The starting design is a 113-residue nanobody that sits against a bacterial DUF192 domain-containing protein, mostly on the target's loops. All structures and binding effects here are inferred by computation, not observed.

Target sequence: MNVAGIELEIELATTPEEHILGLMYRDRLGDNEGMLFVFPKEKHLSFWMKDTRIPLSIAFINADGRIVQIESMKPYSLDTHVSREKAKYALEMNDGWFKTHKVKEDDMVKIPLTSDDKKMTGNAR

Starting nanobody: QVQLVESGGGLVQPGRSLRLSCAASGYDLSLGAVAWYRQAPGKQRELVASIDPDGDTNYADSVKGRFTISRDNGKNTVYLQMNSLKPEDTAVYYCNVIQSSYWGQGTQVTVSS

Modelled complex:
Amino acid sequence: MNVAGIELEIELATTPEEHILGLMYRDRLGDNEGMLFVFPKEKHLSFWMKDTRIPLSIAFINADGRIVQIESMKPYSLDTHVSREKAKYALEMNDGWFKTHKVKEDDMVKIPLTSDDKKMTGNAR
Amino acid sequence: QVQLVESGGGLVQPGRSLRLSCAASGYDLSLGAVAWYRQAPGKQRELVASIDPDGDTNYADSVKGRFTISRDNGKNTVYLQMNSLKPEDTAVYYCNVIQSSYWGQGTQVTVSS
């Protein structure tokens, strides 16, 4: 996955179980490593930092690949982060990554394509 | 298909109690963290309470000591017991599984004399 001209090493979270686990219990994340959460439909998304040791930033992304919201999230916090608009994807990176690379709300990102991605992009129309 | 359905909202006088229910179908609520949110007109949606699979709970400061979240796994249902209700508690209350796209439609709670 390429964002801001940088090739990212992204884990995909595509199942409900993977969504719930996220990056919990991880001790570190490399500078350009992250997790892309993929949901079946556009809806409001809620995230927290329960059992999550790494400081993270999250980008909520709609079905068109538009970043609708970016937030910083504190380790172990039970506060929730709810997308203000409906989103289909969430990208978690090390805290401050989006700011450092000048990635902002309303920027477009290209979602990785797979056999399932072809099906999902067809449904998003 | 996963469906969350809230119930138990209504109009009550200050100082009274209500119990909200969030019943799920197509998803086992014991596997996820379940939260109640509320949104008043013109305000941001706020977390009210959450309960995780281990039974650990979290509450907003504004409701702590008055509201209690609980889960009945046998009925696949999460509850919000709301005691000592205040006009400031007036909102639409939503049930959600945290780190999912699963939301209920909301139930209105109105606290007015």
């Amino acid at each position: 996955m390429n964002v801001a001209g940088i090739e990212l090493e992204i884990e995909l979270a595509t199942t409900p179980e993977e969504h719930i686990l996220g990056l919990m219990y991880r001790d570190r994340l490399g500078d350009n490593e992250g997790m892309l959460f993929v949901f079946p439909k556009e809806k409001h998304l809620s995230f927290w930092m329960k059992d999550t040791r790494i400081p993270l930033s999250i980008a909520f992304i709609n079905a068109d690949g538009r970043i609708v919201q970016i937030e910083s999230m504190k380790p172990y916090s039970l506060d929730t982060h709810v997308s203000r608009e409906k989103a289909k994807y969430a990208l978690e990176m090390n805290d401050g990554w989006f700011k450092t690379h000048k990635v902002k709300e309303d920027d477009m990102v290209k979602i990785p394509l797979t056999s399932d991605d072809k099906k999902m992009t067809g449904n998003a129309r | 298909q996963v469906q969350l359905v809230e119930s138990g909202g209504g109009l009550v006088q200050p100082g009274r109690s209500l119990r909200l229910s969030c019943a799920a179908s197509g998803y086992d609520l014991s596997l996820g963290a379940v939260a109640w949110y509320r949104q008043a007109p013109g305000k941001q949606r706020e977390l009210v309470a959450s309960i995780d699979p281990d039974g650990d709970t979290n509450y907003a400061d504004s409701v702590k000591g008055r509201f209690t979240i609980s889960r009945d796994n046998g009925k696949n249902t999460v509850y919000l017991q709301m005691n000592s209700l205040k006009p400031e508690d007036t909102a639409v209350y939503y049930c959600n599984v945290i780190q999912s796209s699963y939301w209920g439609q909301g139930t209105q709670v109105t606290v007015s004399s």

Numbering runs sequentially along each chain, not by an antibody scheme. The binder's CDR3 lies along target Ser46, Phe47 and Trp48, its CDR2 meets target Lys50 and Leu78, and its framework covers target His44, Thr80 and Val82. Each candidate makes one or two swaps in the parent sequence, the best design so far.

## Candidate 1: S100T

Problem: Binder Ser100, in CDR3, grazes target Phe39 and Leu45. Comment on whether S100T favours or disfavours predicted binding.

Solution: It favours predicted binding and enters the parent sequence. Thr100 rests against target Ile20, and binder Tyr37 gains contact with target Ser46. The added methyl group may suit the nonpolar isoleucine in this setting.

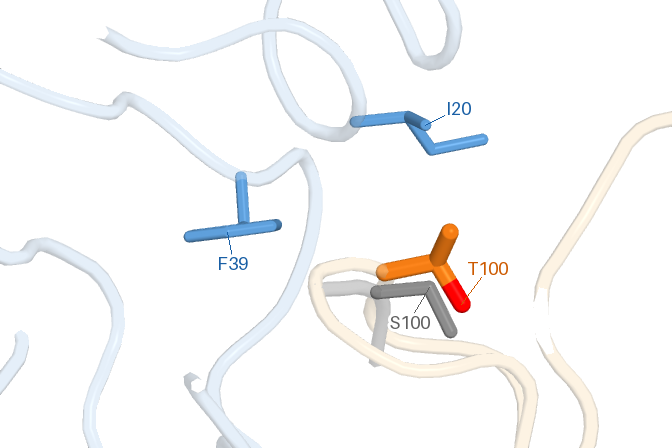
S100T, with the old side chain in gray, the new one in orange, and target Ile20 and Phe39 in blue. Here and below, any dashes link polar atoms that lie close in one sampled model; the discussion ignores those that don't recur across predictions.

## Candidate 2: G32A

Problem: Binder Gly32, in CDR1, has no lasting target contact. May I ask whether G32A is bad news for binding?

Solution: Yes, it is predicted to be bad news, so glycine stays. Ala32 only brushes target Ile20, which does not explain the decline.

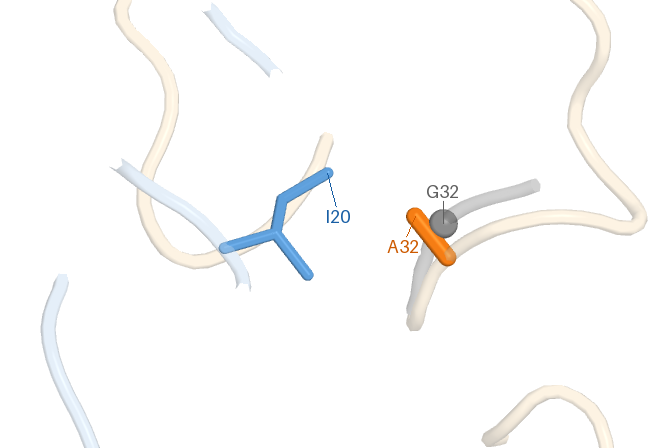
G32A beside target Ile20.

## Candidate 3: D54K and D56E

Problem: Neither Asp54 nor Asp56, in the binder's CDR2, consistently touches the target. Would the binder bind better or worse after D54K and D56E?

Solution: Better, by prediction, and both swaps are kept. Glu56 forms a salt bridge with target Lys50 and lies against target Leu78, while Lys54 remains unengaged. Glutamate's longer reach is a plausible reason, though neither swap is tested alone.

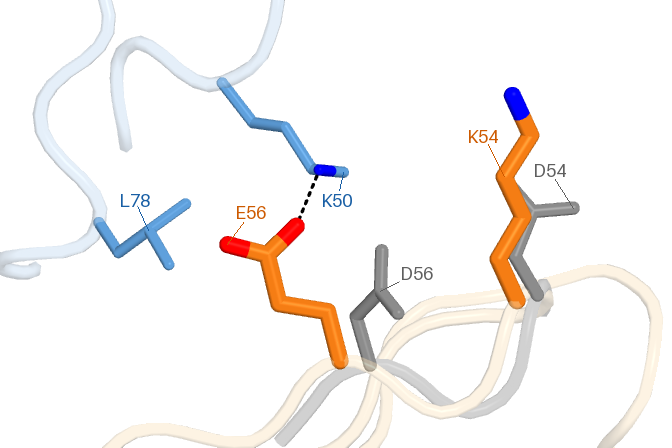
D54K and D56E with target Lys50 and Leu78.

## Candidate 4: Y102G

Problem: Binder Tyr102, in CDR3, leans on target Pro16. Is binding preserved, improved or reduced following Y102G?

Solution: Reduced, as modelled, and the swap is dropped. Gly102 loses the proline contact. Elsewhere, binder Ile98 gains target Phe47 and binder Tyr37 loses target Ser46. Removing the ring may cost packing or loosen the loop.

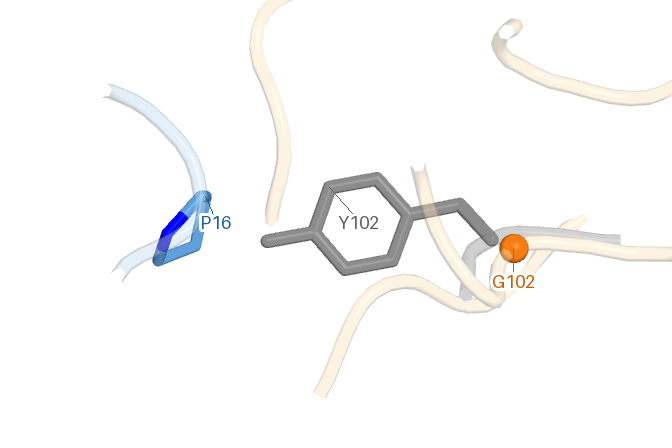
Y102G beside target Pro16.

## Candidate 5: L31R and S101G

Problem: Binder Leu31, in CDR1, has no stable target contact, while Ser101, in CDR3, makes a backbone hydrogen bond to target Lys43. Do L31R and S101G favour or disfavour binding?

Solution: They favour computed binding, and both join the parent sequence. Arg31 forms a salt bridge with target Glu17. Gly101 gives up the hydrogen bond and skims target Phe39, Lys43, His44 and Leu45. Binder Ile98 gains packing against target Phe47, while binder Tyr102 eases off target Pro16. The new charge pair, a resettled CDR3, or both could be responsible.

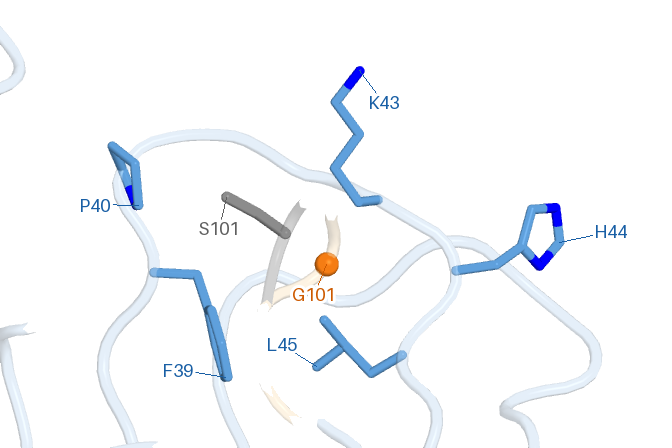
S101G among target Phe39, Pro40, Lys43, His44 and Leu45.

## Candidate 6: S50M and Q99L

Problem: Binder Ser50, in CDR2, grazes target Trp48. Binder Gln99, in CDR3, hydrogen-bonds to the backbone of target His19 and Trp48, pairs backbones with Ser46 and rests on Phe47. Are S50M and Q99L bad news for binding?

Solution: Yes, very bad news in the prediction, and neither is kept. Met50 presses on target Trp48. Leu99 keeps the backbone pairing and contacts target Ile20, Phe47 and Trp48, but its side chain cannot hydrogen-bond. Nonpolar contact probably fails to replace glutamine's bonds, although Met50 may share the blame.

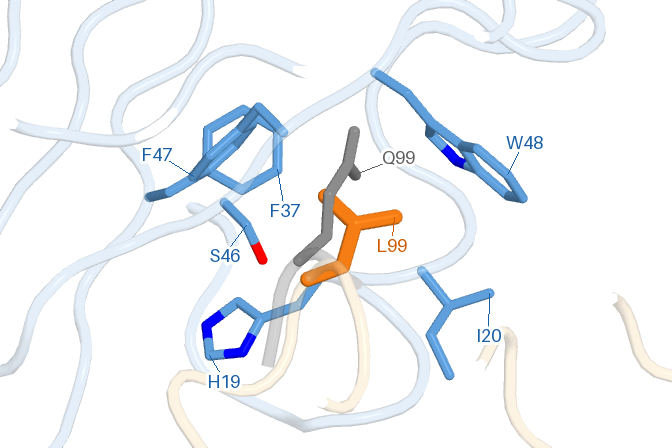
Q99L with target His19, Ile20, Ser46, Phe47 and Trp48.

## Candidate 7: S50K and Y102T

Problem: Binder Ser50 lightly touches target Trp48, as binder Tyr102 now does target Pro16. Would binding be better or worse after S50K and Y102T?

Solution: Far worse, the prediction says, so the parent sequence stands. The new lysine lies against target Trp48 and Leu78 and bonds to the latter's backbone, while Thr102 has no lasting contact. Binder Tyr37 and Leu47 lose their packing on target Thr80, and binder Glu56 loses its salt bridge. A long, positive side chain may disturb these neighbours, but its effect is not isolated.

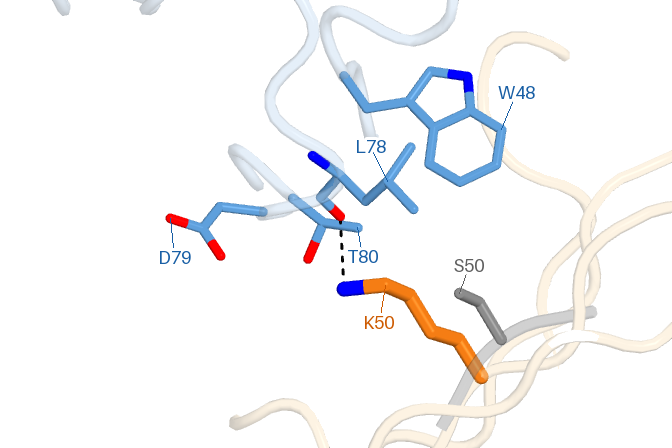
S50K with target Trp48, Leu78, Asp79 and Thr80.

## Candidate 8: Q99L and G101D

Problem: Binder Gln99 bonds to the backbone of target His19 and Trp48, and binder Gly101 skims the loop around target Lys43. Is binding preserved, improved or reduced following Q99L and G101D?

Solution: Predicted binding is greatly reduced, and the pair is discarded. Asp101 contacts target Phe39, Pro40 and Lys43, with a backbone hydrogen bond to the last. Leu99 again trades two hydrogen bonds for nonpolar contact. Two large declines sharing Q99L suggest that the glutamine matters, without proving it.

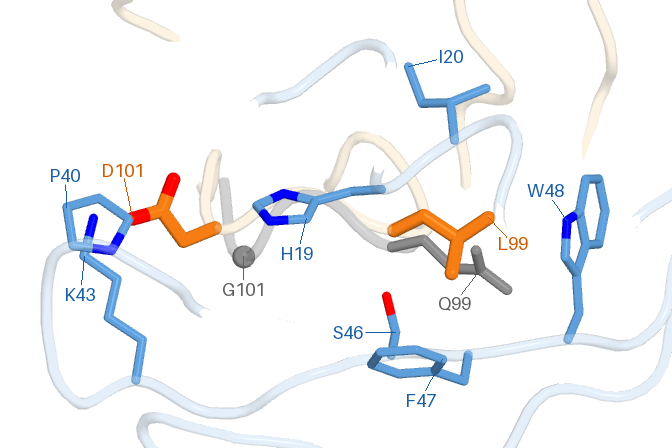
Q99L and G101D with target His19, Ile20, Pro40, Lys43, Phe47 and Trp48.

## Candidate 9: A33L and T100N

Problem: Binder Ala33, in CDR1, sits on target Trp48, and binder Thr100 on target Ile20. Comment on whether A33L with T100N favours or disfavours binding.

Solution: The pair strongly disfavours modelled binding and is dropped. Leu33 still meets Trp48, while Asn100 contacts target Pro16 and Ile20 and bonds to the proline's backbone. These contacts do not explain the loss; perhaps leucine is too bulky beside the tryptophan.

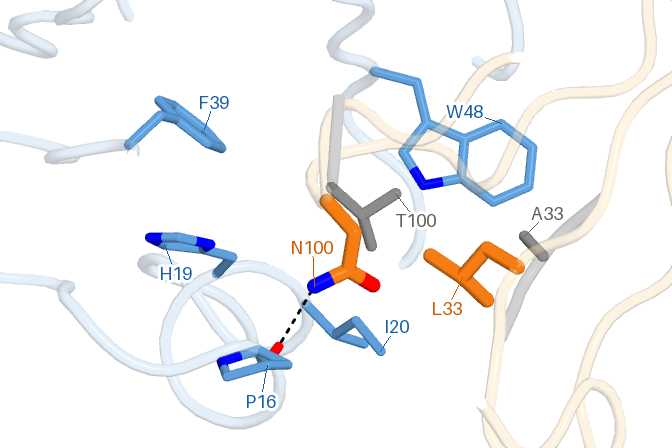
A33L and T100N with target Pro16, Ile20 and Trp48.

## Candidate 10: T100S

Problem: Binder Thr100 rests against target Ile20. If you don't mind my asking, is T100S bad news for binding?

Solution: No, it is predicted to be neither good nor bad, and the parent sequence keeps threonine. Ser100 leaves Ile20 but pairs backbones with target Ser46. Binder Val97 also bonds to Ser46, and binder Gln99 picks up Ile20. Such compensation may be why threonine's earlier advantage does not reappear.

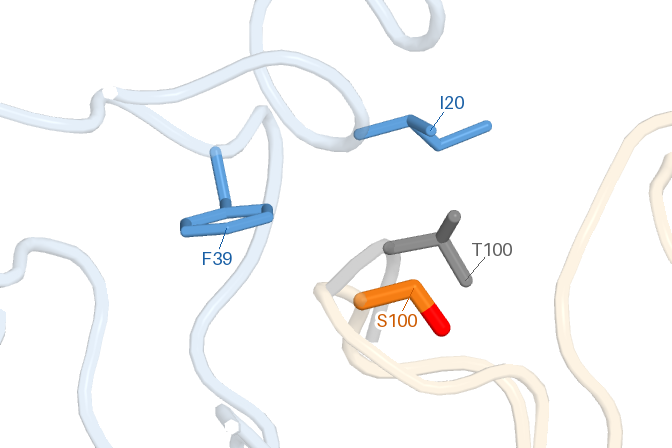
T100S with target Ile20 and Phe39.

## Candidate 11: A33V and E56Q

Problem: Binder Ala33 contacts target Trp48, and binder Glu56 forms a salt bridge with target Lys50. Would the binder bind better or worse after A33V and E56Q?

Solution: Much worse, as computed, so neither is kept. Val33 still touches Trp48, but neutral Gln56 only brushes Lys50. The lost charge pair, crowding by the branched valine, or both may account for it.

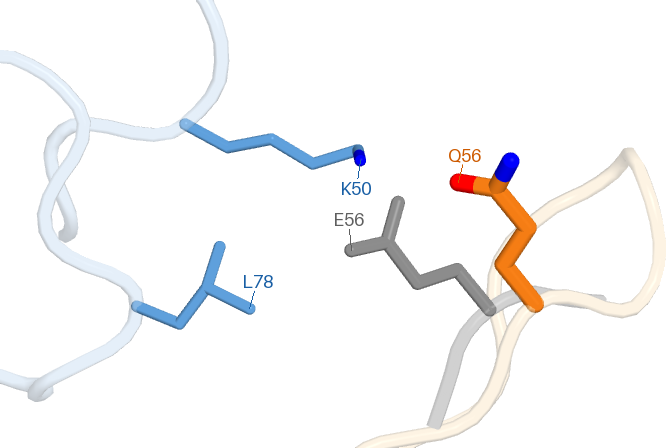
E56Q with target Lys50 and Leu78.

## Candidate 12: S50I and G101D

Problem: Binder Ser50 grazes target Trp48, and binder Gly101 skims target Phe39 and the Lys43 loop. Is binding preserved, improved or reduced following S50I and G101D?

Solution: Reduced, by prediction, leaving the parent sequence unchanged. Ile50 settles on Trp48, while Asp101 contacts Phe39 and Lys43 and regains the backbone bond. However, binder Asp52 loses its packing on target Lys50, and binder Glu56 its salt bridge. Bulk at binder position 50 may again unsettle CDR2, though Asp101 could contribute.

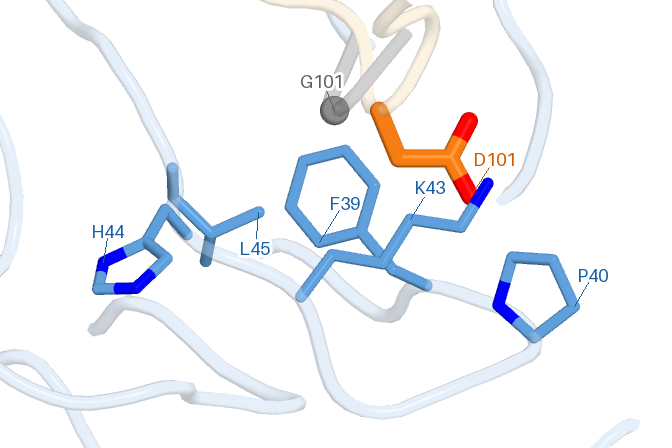
G101D among target Phe39, Pro40, Lys43, His44 and Leu45.

## Candidate 13: G32A and N96T

Problem: Binder Gly32 now brushes target Ile20, and binder Asn96, in CDR3, hydrogen-bonds to target Ser46. Do G32A and N96T favour or disfavour binding?

Solution: They strongly disfavour predicted binding and are set aside. Neither new residue holds a target contact, and binder Tyr37 bonds to Ser46 while losing its packing on target Thr80. G32A was already unfavourable alone, and losing the asparagine's bond probably adds to the cost.

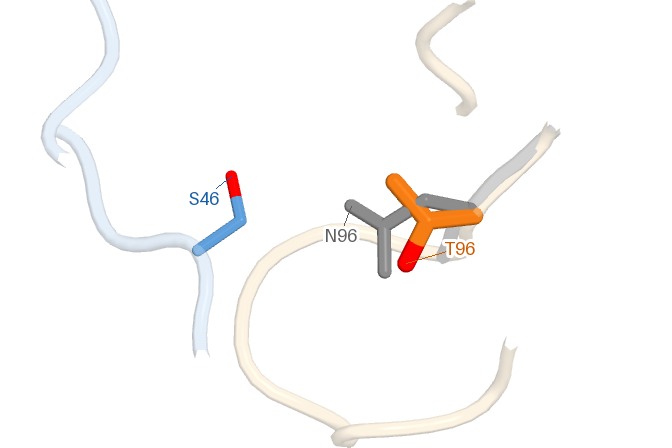
N96T beside target Ser46.

## Candidate 14: Y27G and G101A

Problem: Binder Tyr27, in CDR1, just reaches target Ile20, and binder Gly101 skims target Phe39 and the Lys43 loop. Are Y27G and G101A bad news for binding?

Solution: Yes, bad news as modelled, and both are dropped. Gly27 has no stable contact, and Ala101 only grazes Phe39 and Lys43. Such faint contacts explain little, so loop shape may be involved.

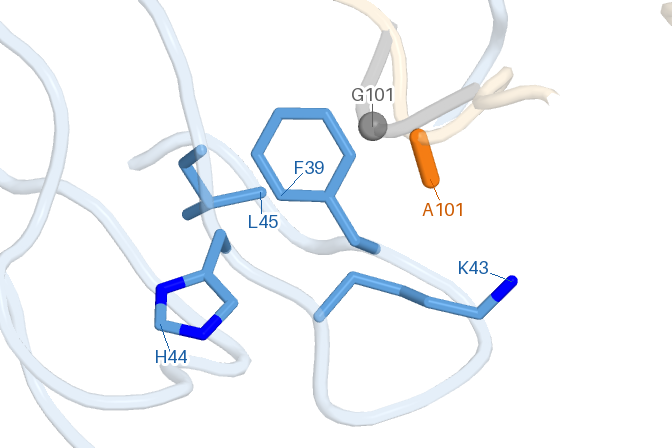
G101A with target Phe39, Lys43, His44 and Leu45.

## Candidate 15: Y27R

Problem: Binder Tyr27 lightly touches target Ile20. Would the binder bind better or worse after Y27R alone?

Solution: Worse, in the prediction, so tyrosine stays. Arg27 brushes target Pro16 and Ile20, and binder Gln44 loses contact with target Arg84. The tyrosine may help shape CDR1, which would also fit the glycine result.

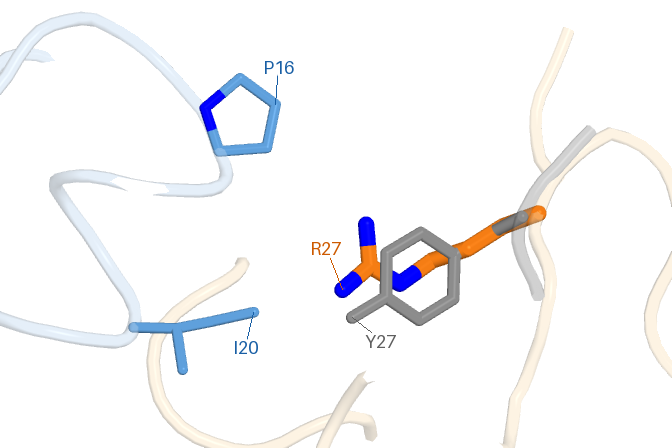
Y27R with target Pro16 and Ile20.

## Candidate 16: I98T and Q99S

Problem: Binder Ile98, in CDR3, lies against target Phe47 and Trp48, while binder Gln99 bonds to the backbone of target His19, Ser46 and Trp48. Is binding preserved, improved or reduced following I98T and Q99S?

Solution: Expected binding is sharply reduced, and the pair is rejected. The binder cannot be placed reliably, so its new contacts are unknown. Shrinking both side chains probably removes central packing and hydrogen bonds together.

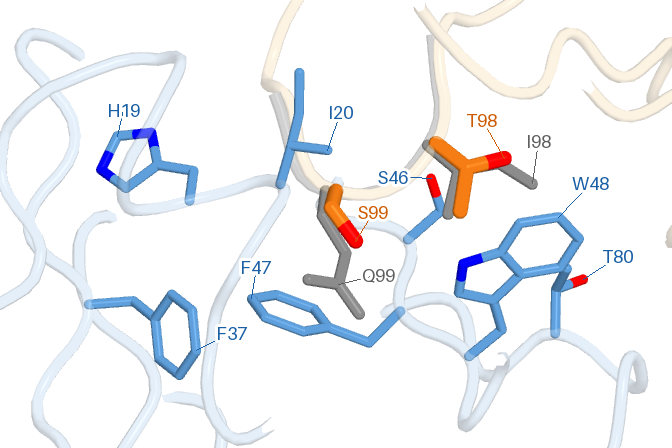
I98T and Q99S with target His19, Ser46, Phe47 and Trp48.

## What the predictions favour

The best design is candidate 5, carrying L31R, D54K, D56E, S100T and S101G. It is predicted to bind far better than the start, with a confidently modelled interface.

Final sequence: QVQLVESGGGLVQPGRSLRLSCAASGYDLSRGAVAWYRQAPGKQRELVASIDPKGETNYADSVKGRFTISRDNGKNTVYLQMNSLKPEDTAVYYCNVIQTGYWGQGTQVTVSS

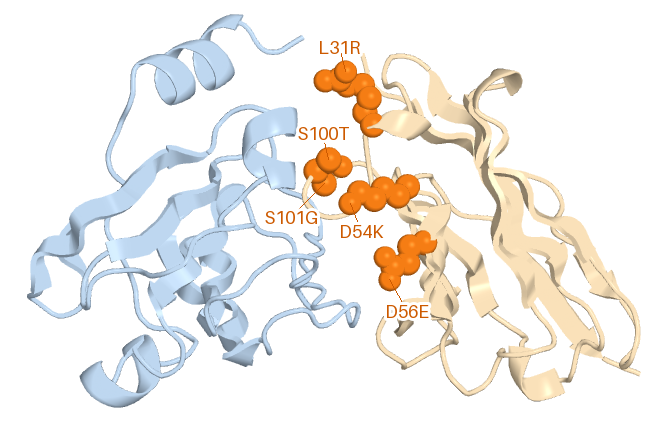
The whole final complex, with the target in pale blue, the binder in pale orange and the changed side chains as orange spheres.

At the centre, the predictions favour a CDR3 that matches target Ser46 to Trp48: nonpolar Ile98 against the aromatic rings, with the amides of Asn96 and Gln99 supplying hydrogen bonds. The binder's framework residues Tyr37, Leu47 and Trp103 cover target Thr80, Val82 and His44, though no swap tests them. Around this core, the favoured design pairs charges, setting binder Arg31 against target Glu17 and binder Asp52 and Glu56 against target Lys50.

The predictions also favour small binder residues at Gly32, Ala33, Ser50 and Gly101, with threonine or serine at position 100. They argue against adding bulk at these sites, replacing the CDR3 amides, neutralising Glu56, or removing the rings of Tyr27 and Tyr102. Much of this rests on paired swaps, so individual contributions remain uncertain.